# Designing a minibinder for a Nocardioides DUF305 protein

The target is a DUF305 domain-containing protein from Nocardioides.

Target sequence: MEIRTRYSTRATVVLCVAATLGLSGCGGAEESSDASPSSATSSAAPEGGQDDGSGVRVIRPGEPGEEAEEGPTELEPNEYSDADVEFMTMMIPHHRQALVISDLAADRAESQGVRRIASRIRDAQAPEIQAMARWLEARGQEVPAPEDDSVDMAEEMSGMGMGDMGMLTSDELLELVEADGPEFDRLFLDAMIGHHQGAVDMTEDLQADGSDIQALEMAADINIGQTAEIGRMEDVKDSL

Starting binder: MSEKDKRDLLILRKDIRFLRIMARKAAEIAENYIRALESGDGDLIEEAEEDFDYKMDAVAIGLVRFKDRVIRMLKE

Co-folded model of the target and the binder:
């Protein structure tokens, strides 16, 4: 079943990848140059890579006293927005809760699929926390401390009208702590799927409101990874 | 052009940036799978194939959501 479904999805994915790769032209990934034209074209003018988006490439003649003032794209405020900062600030404790939940599986899960999922989540999300923390630090922003990962953050998100973003309450965490075996497996998968969907929703909000390219790339990585993990969890859940 | 039209075009330009990012991520996912195939290591190949399948499905979902949002915006 899952294999058949995956083959069908693979056909869909191949089509979408081709469309994505041809964003400005559906060239297929197969110009698959036998590789070496790059060295032969080393003398080519460096036209493509200069898309600097800075004010440099825009020159608007005609303004007196600004020889070509390039239209003052202010030189460096920074390209990040409050939405980018909010995303990082909220996603860090969200991820930390996923690590807490995943740690419970080692001694409680009966399903090897659940234990493997918990291990994958930890391996993926711990580095993402570090990357988001570095992004905040590089911009002089405060990094949420581990003690700020409490239920208070879930209530803060809800109080902002954003819902709880899939965060577990203290009662839901307690249910997981007290469960084991098949009961743990079911509670874990249900909770973690909702938790991941909250992260996916947060990445989609940043897509709409974000400005910083590095933040948007992190959000895309999180979106893809968390959506993929939901698929893995749904497949394990169907096999229980 | 109305103010709504201007905001819609700005949103679409941000969405184009998202599409470019997703395209690059999809290529990286495929390259990782190719590298695993080139390794000849059966365990790495099996793991990379599973990862490729789930992550490319995620990319496809994201592209469908993008298309639906554009269509919805243009009909408003």
């Amino acid at each position: 079943m899952e294999i058949r479904t995956r083959y069908s999805t693979r056909a869909t994915v191949v089509l979408c990848v081709a469309a994505t790769l041809g964003l400005s032209g559906c060239g297929g990934a197969e110009e698959s140059s036998d590789a070496s034209p790059s060295s032969a074209t080393s003398s080519a003018a460096p036209e493509g890579g200069q898309d600097d988006g800075s004010g440099v490439r825009v020159i608007r003649p005609g303004e007196p006293g600004e020889e070509a003032e390039e239209g003052p794209t202010e030189l460096e405020p920074n390209e990040y927005s409050d939405a980018d900062v909010e995303f990082m600030t909220m996603m860090i404790p969200h991820h930390r809760q996923a690590l807490v939940i995943s740690d419970l599986a080692a001694d409680r899960a009966e399903s090897q699929g659940v234990r493997r999922i918990a291990s994958r989540i930890r391996d993926a999300q711990a580095p993402e926390i570090q990357a988001m923390a570095r992004w905040l630090e590089a911009r002089g922003q405060e990094v949420p401390a581990p003690e700020d990962d409490s239920v208070d953050m879930a209530e803060e998100m809800s109080g902002m009208g954003m819902g709880d973003m899939g965060m577990l309450t203290s009662d839901e965490l307690l249910e997981l702590v007290e469960a084991d075996g098949p009961e743990f497996d079911r509670l874990f998968l249900d909770a973690m799927i909702g938790h991941h969907q909250g992260a996916v929703d947060m990445t989609e909000d940043l897509q709409a409101d974000g400005s910083d390219i590095q933040a948007l790339e992190m959000a895309a990585d999180i979106n893809i990874g968390q959506t993929a993990e939901i698929g893995r969890m749904e497949d394990v859940k169907d096999s229980l | 052009m109305s103010e709504k039209d201007k905001r819609d075009l700005l949103i679409l330009r941000k969405d184009i940036r998202f599409l470019r990012i997703m395209a690059r991520k999809a290529a990286e996912i495929a390259e990782n799978y190719i590298r695993a195939l080139e390794s000849g290591d059966g365990d790495l190949i099996e793991e990379a194939e599973e990862d490729f399948d789930y992550k490319m499905d995620a990319v496809a979902i994201g592209l469908v959501r993008f298309k639906d949002r554009v269509i919805r915006m243009l009909k408003e």

All structures and binding outcomes here come from computation, not from measurement.

## The two binder helices

Q: Would the K14R, E49F variant bind better or worse than the starting design?

A: Better, by prediction. On helix 1, Lys14 only grazes target residues 208–210, whereas Arg14 rests against Ala208 and hydrogen-bonds to its backbone. On helix 2, Phe49 gives up Glu49's salt bridge to target Arg10. The pose shifts: binder Asp53 also leaves Arg10, and binder Ile61 meets target Thr227. Arginine's longer reach may help, though neither mutation is tested alone. Both carry forward into the parent, the best design so far.

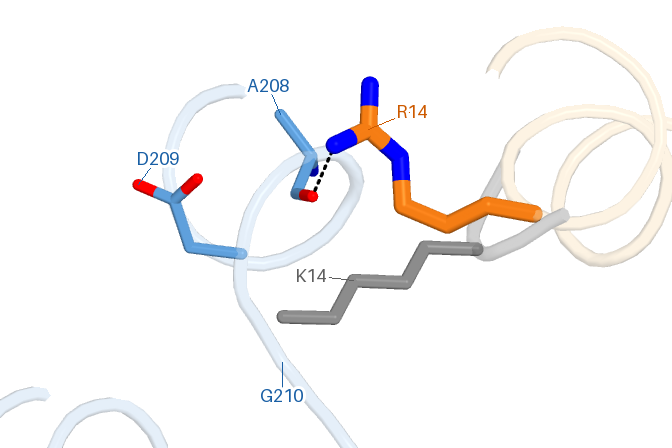
K14R beside target Ala208, Asp209 and Gly210, with the old side chain gray, the new one orange and target residues blue. The close-ups each come from a single predicted structure, whose polar contacts are dashed; the text goes by what most predictions agree on, which may be fewer bonds.

Q: What happens to binding in the F18W, A58Q variant?

A: It likely falls sharply. In the parent, Phe18 lies against target Gln207, and Ala58 nestles among target Ile224, Thr227 and Ala228. The variant adopts another pose, with Trp18 hydrogen-bonded to target Asp221, Gln58 touching target Gly225, and both against Ile224. The larger side chains may not fit the original arrangement.

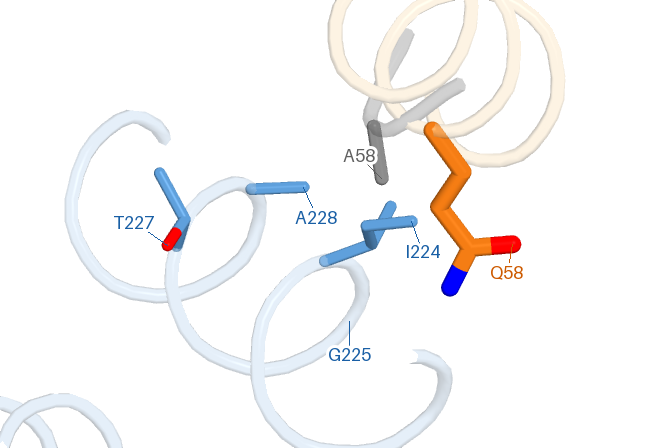
A58Q with target Ile224, Gly225, Thr227 and Ala228.

Q: Does E38M with M73E weaken or strengthen the binder's grip?

A: It is predicted to strengthen it. Neither position, on helices 1 and 2 respectively, touches the target consistently before or after. The pose shifts and binder Arg65 settles against target Glu204, but the contacts do not explain how the mutations help. Both join the parent.

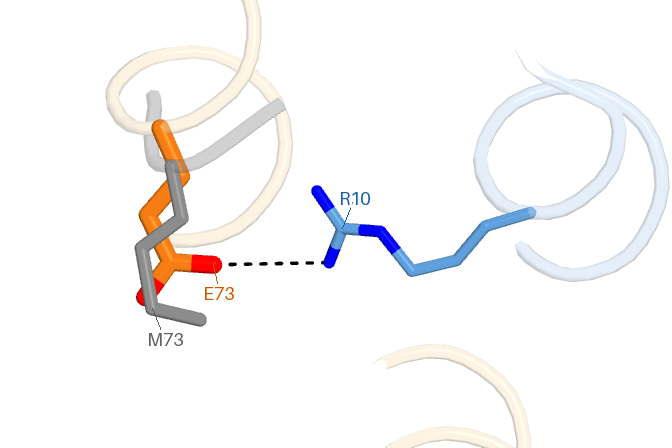
M73E with target Arg10, the old binder laid onto the new pose.

## Around target Ile224 and its flanking charges

Q: Would ordering K25A, A58M give me a better binder?

A: No, a far worse one is predicted. The parent's Lys25, on helix 1, forms salt bridges with target Glu217 and Asp221 and lies along Ala220 and Ile224. Alanine has neither that charge nor that reach, and methionine may crowd Ala58's niche. The variant cannot be placed reliably, so these remain inferences.

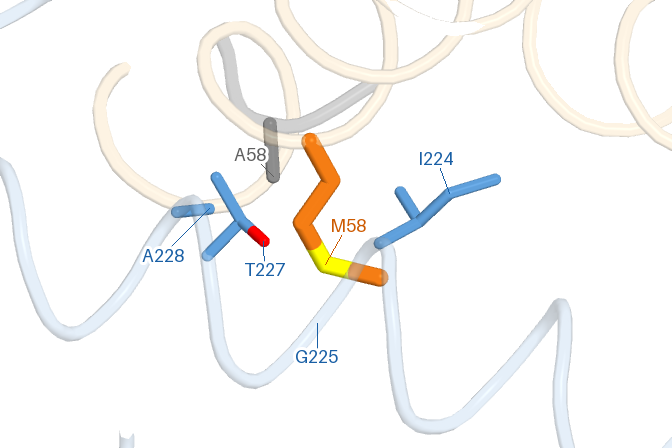
A58M with target Ile224, Gly225, Thr227 and Ala228.

Q: How do K55R and R65E together affect the bound state?

A: The modelled bound state is destabilised. On helix 2, Arg55 keeps Lys55's contact with target Ile224. Arg65, however, pairs with target Asp201 and Glu204, and in the shifted pose Glu65 puts a negative charge near Glu204 instead. Trading attraction for repulsion is the likelier cause.

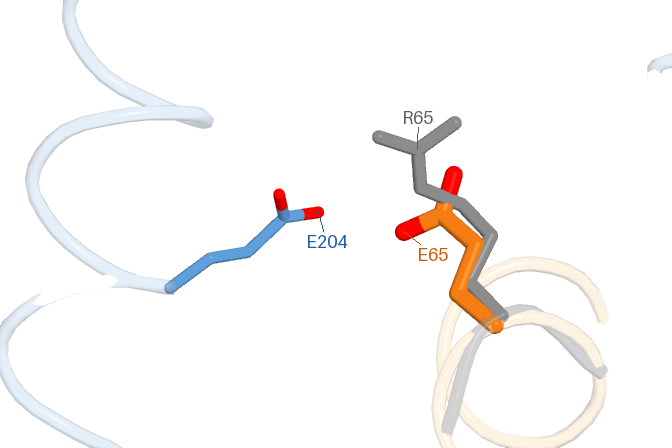
R65E with target Glu204, the old binder laid onto the new pose.

Q: If we introduce A58M and R69E, should the binder improve?

A: No, expect a steep decline. Methionine again adds bulk where Ala58 meets the target helix, while Glu69 replaces a helix 2 arginine that leans on target Ala208. No dependable pose emerges, and either mutation could be responsible.

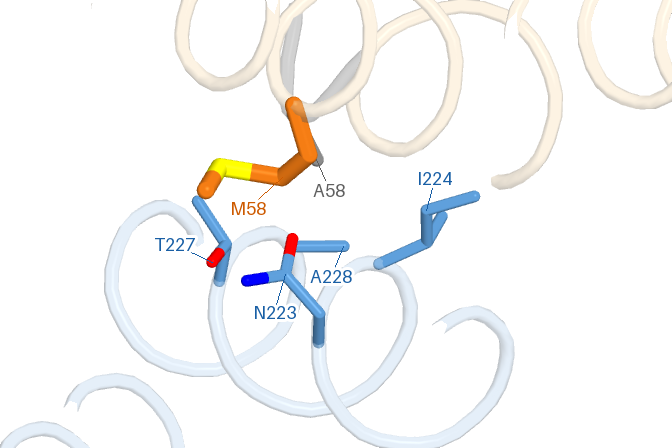
A58M with target Asn223, Ile224, Thr227 and Ala228, the variant laid onto the parent's pose.

Q: Would the K25M, E50I variant bind better or worse than the parent?

A: Worse, by prediction. In a shifted pose, Met25 still touches target Asp221 and Ile224 but cannot make lysine's salt bridges. On helix 2, Ile50 only brushes target Arg232, with which Glu50 forms an ion pair. Hydrophobic side chains seem poor substitutes for these charges, though their separate costs are unknown.

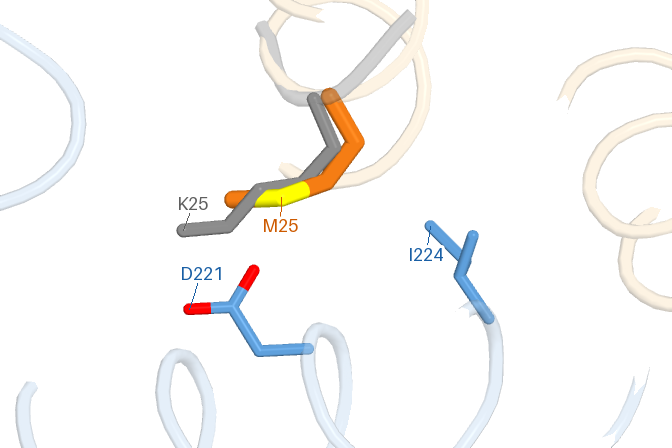
K25M with target Asp221 and Ile224, the old binder laid onto the new pose.

Q: What happens to binding with K55M and A58H?

A: It likely drops a long way. The parent's Lys55 and Ala58 both contact target Ile224. Methionine could plausibly do lysine's packing, making histidine's bulky ring the stronger suspect, but there is no trustworthy pose to check.

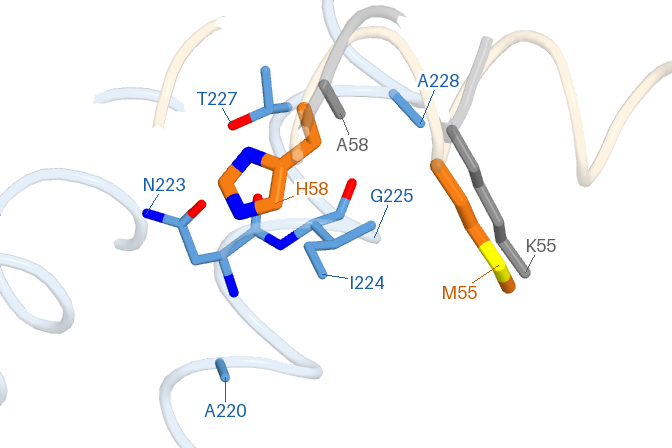
A58H and K55M with target Ala220, Asn223, Ile224, Gly225, Thr227 and Ala228, the variant laid onto the parent's pose.

Q: Does E50D with R65Y weaken or strengthen the grip?

A: It is predicted to weaken it greatly. Asp50 keeps Glu50's charge but is shorter, and merely skims target Arg116, Arg120 and Arg232. Tyr65 finds no lasting partner in place of Arg65's salt bridges. As the pose shifts, binder Arg17 loses its hydrogen bond to target Gly210, and binder Tyr54 its packing against target Asp235. Reach apparently matters along with charge.

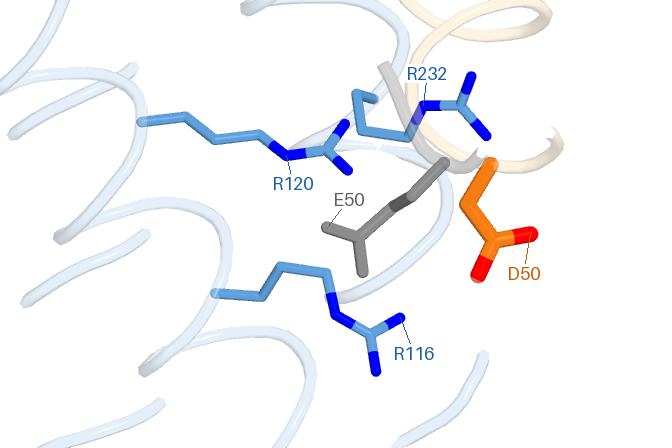
E50D with target Arg116, Arg120 and Arg232.

## The patch at target Leu216 and Glu217

Q: Would ordering I21L, R69V give me a better binder?

A: No, the prediction is much worse. Leu21, on helix 1, keeps Ile21's contacts with target Leu216 and Glu217 and adds Ala220. The short Val69 loses Arg69's contact with target Ala208. That loss, or leucine's different shape nudging the pose, may matter, but such modest changes do not fully explain the drop.

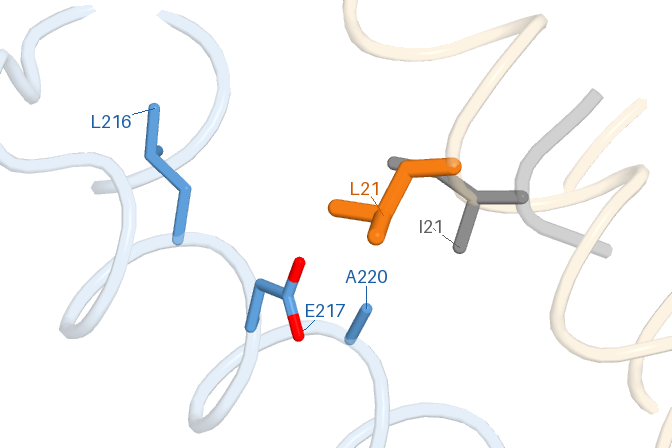
I21L with target Leu216, Glu217 and Ala220.

Q: How do I21R and R24L affect the bound state?

A: It is strongly destabilised in the model, and the binder docks differently. Arg21 gains salt bridges to target Glu217 and Asp221 but lacks Ile21's contact with Leu216. A turn along helix 1, Leu24 forfeits Arg24's bridge to Glu217 and only grazes target Glu31. The hydrophobic and charged positions do not appear interchangeable.

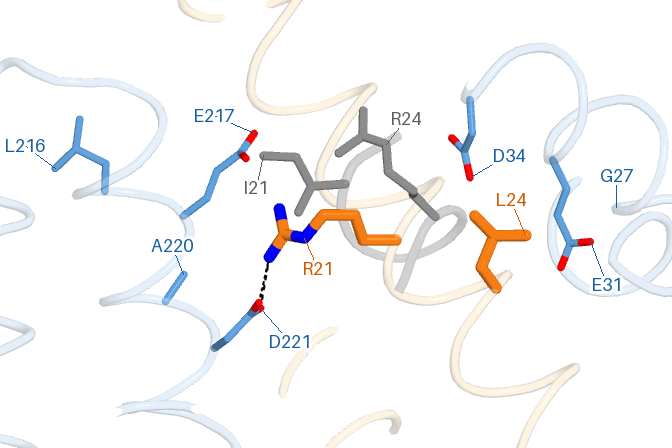
I21R and R24L with target Gly27, Glu31, Asp34, Leu216, Glu217, Ala220 and Asp221.

## From target Gln207 to Ala228

Q: If we introduce F18E and A58I, should the binder improve?

A: No, expect a large decline. Glu18 replaces the ring lying against target Gln207 with a negative charge facing an acidic surface, and Ile58 adds branched bulk. Both are plausible liabilities, but the complex is too uncertain to show new contacts.

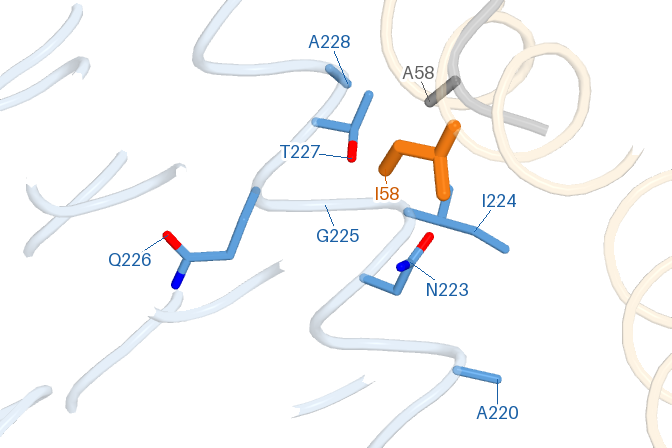
A58I with target Ala220 and residues 223–228, the variant laid onto the parent's pose.

Q: Would the R20D, A58I variant bind better or worse than the parent?

A: Far worse, by prediction. Position 20, on helix 1, has no consistent target contact either way. Ile58 touches target Ile224 and Thr227 but loses Ala228. In the shifted pose, binder Arg14 loses its packing against target Ala208 and binder Glu50 its bridge to target Arg232. Binder Arg17 switches from target Gly210 to Ser211, and binder Glu47 pairs with target Arg120. Isoleucine may wedge the partners out of register, although Asp20 could act indirectly.

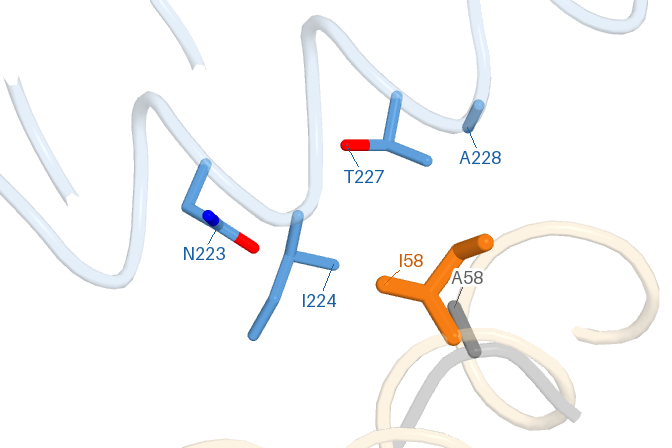
A58I with target Asn223, Ile224, Thr227 and Ala228, the old binder laid onto the new pose.

Q: What happens to binding with I11M and M22Q?

A: It likely falls steeply, and the pose changes. On helix 1, Met11 brushes target Gln207, where Ile11 has no regular partner. Gln22 touches target Ile224 as Met22 does, but a polar amide probably suits that hydrophobic side chain less well.

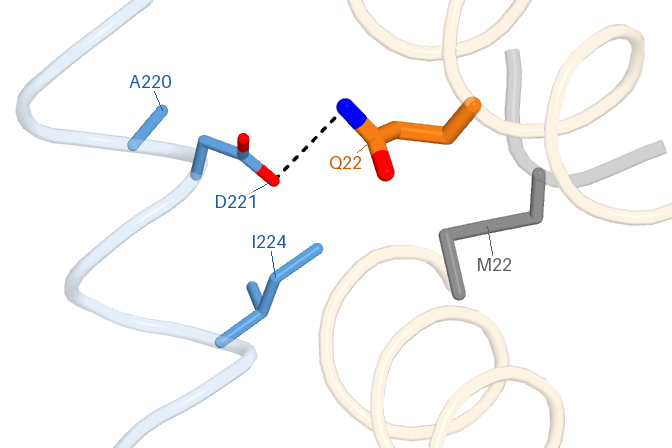
M22Q with target Ala220, Asp221 and Ile224.

Q: Does A58Y with V70Y weaken or strengthen the grip?

A: It is predicted to weaken it severely, leaving no credible pose. Val70, on helix 2, makes no sustained target contact in the parent, so suspicion falls on forcing a tyrosine ring into Ala58's small space.

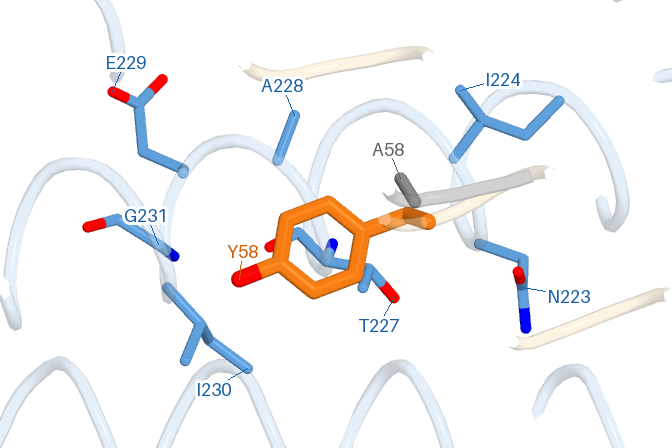
A58Y with target Asn223, Ile224 and residues 227–231, the variant laid onto the parent's pose.

## The whole interface

The best design carries K14R, E38M, E49F and M73E. It is predicted to bind far better than the start, with a confidently modelled interface.

Final binder: MSEKDKRDLLILRRDIRFLRIMARKAAEIAENYIRALMSGDGDLIEEAFEDFDYKMDAVAIGLVRFKDRVIRELKE

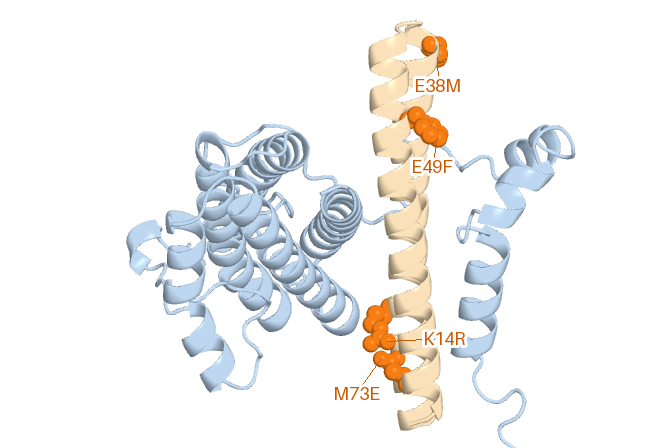
The final complex, with the target pale blue, the binder pale orange and side chains that differ from the start as orange spheres.

Because the mutations come in pairs, preferences at single positions are inferred. The predictions favor a close-fitting center around target Ile224, covered by binder Met22, Lys55, Ala58 and Val59. Position 58 should stay small, since every variant enlarging it fares far worse. Nearby, they favor keeping binder Phe18 against target Gln207, Ile21 against Leu216 and Tyr54 along Ala228 to Asp235.

Around that center, they favor long side chains of complementary charge: binder Arg24 and Lys25 for target Glu217 and Asp221, Arg65 for Asp201 and Glu204, and Glu50, alongside Asp51, for Arg232. Binder Arg14, Arg17 and Arg69 reach the target stretch from Ala208 to Gly210, while the starting salt bridges to target Arg10 appear dispensable. Avoid bulk at binder position 58, polar replacements at 18, 21 and 22, and shortening, neutralising or reversing the charged side chains that pair with this surface.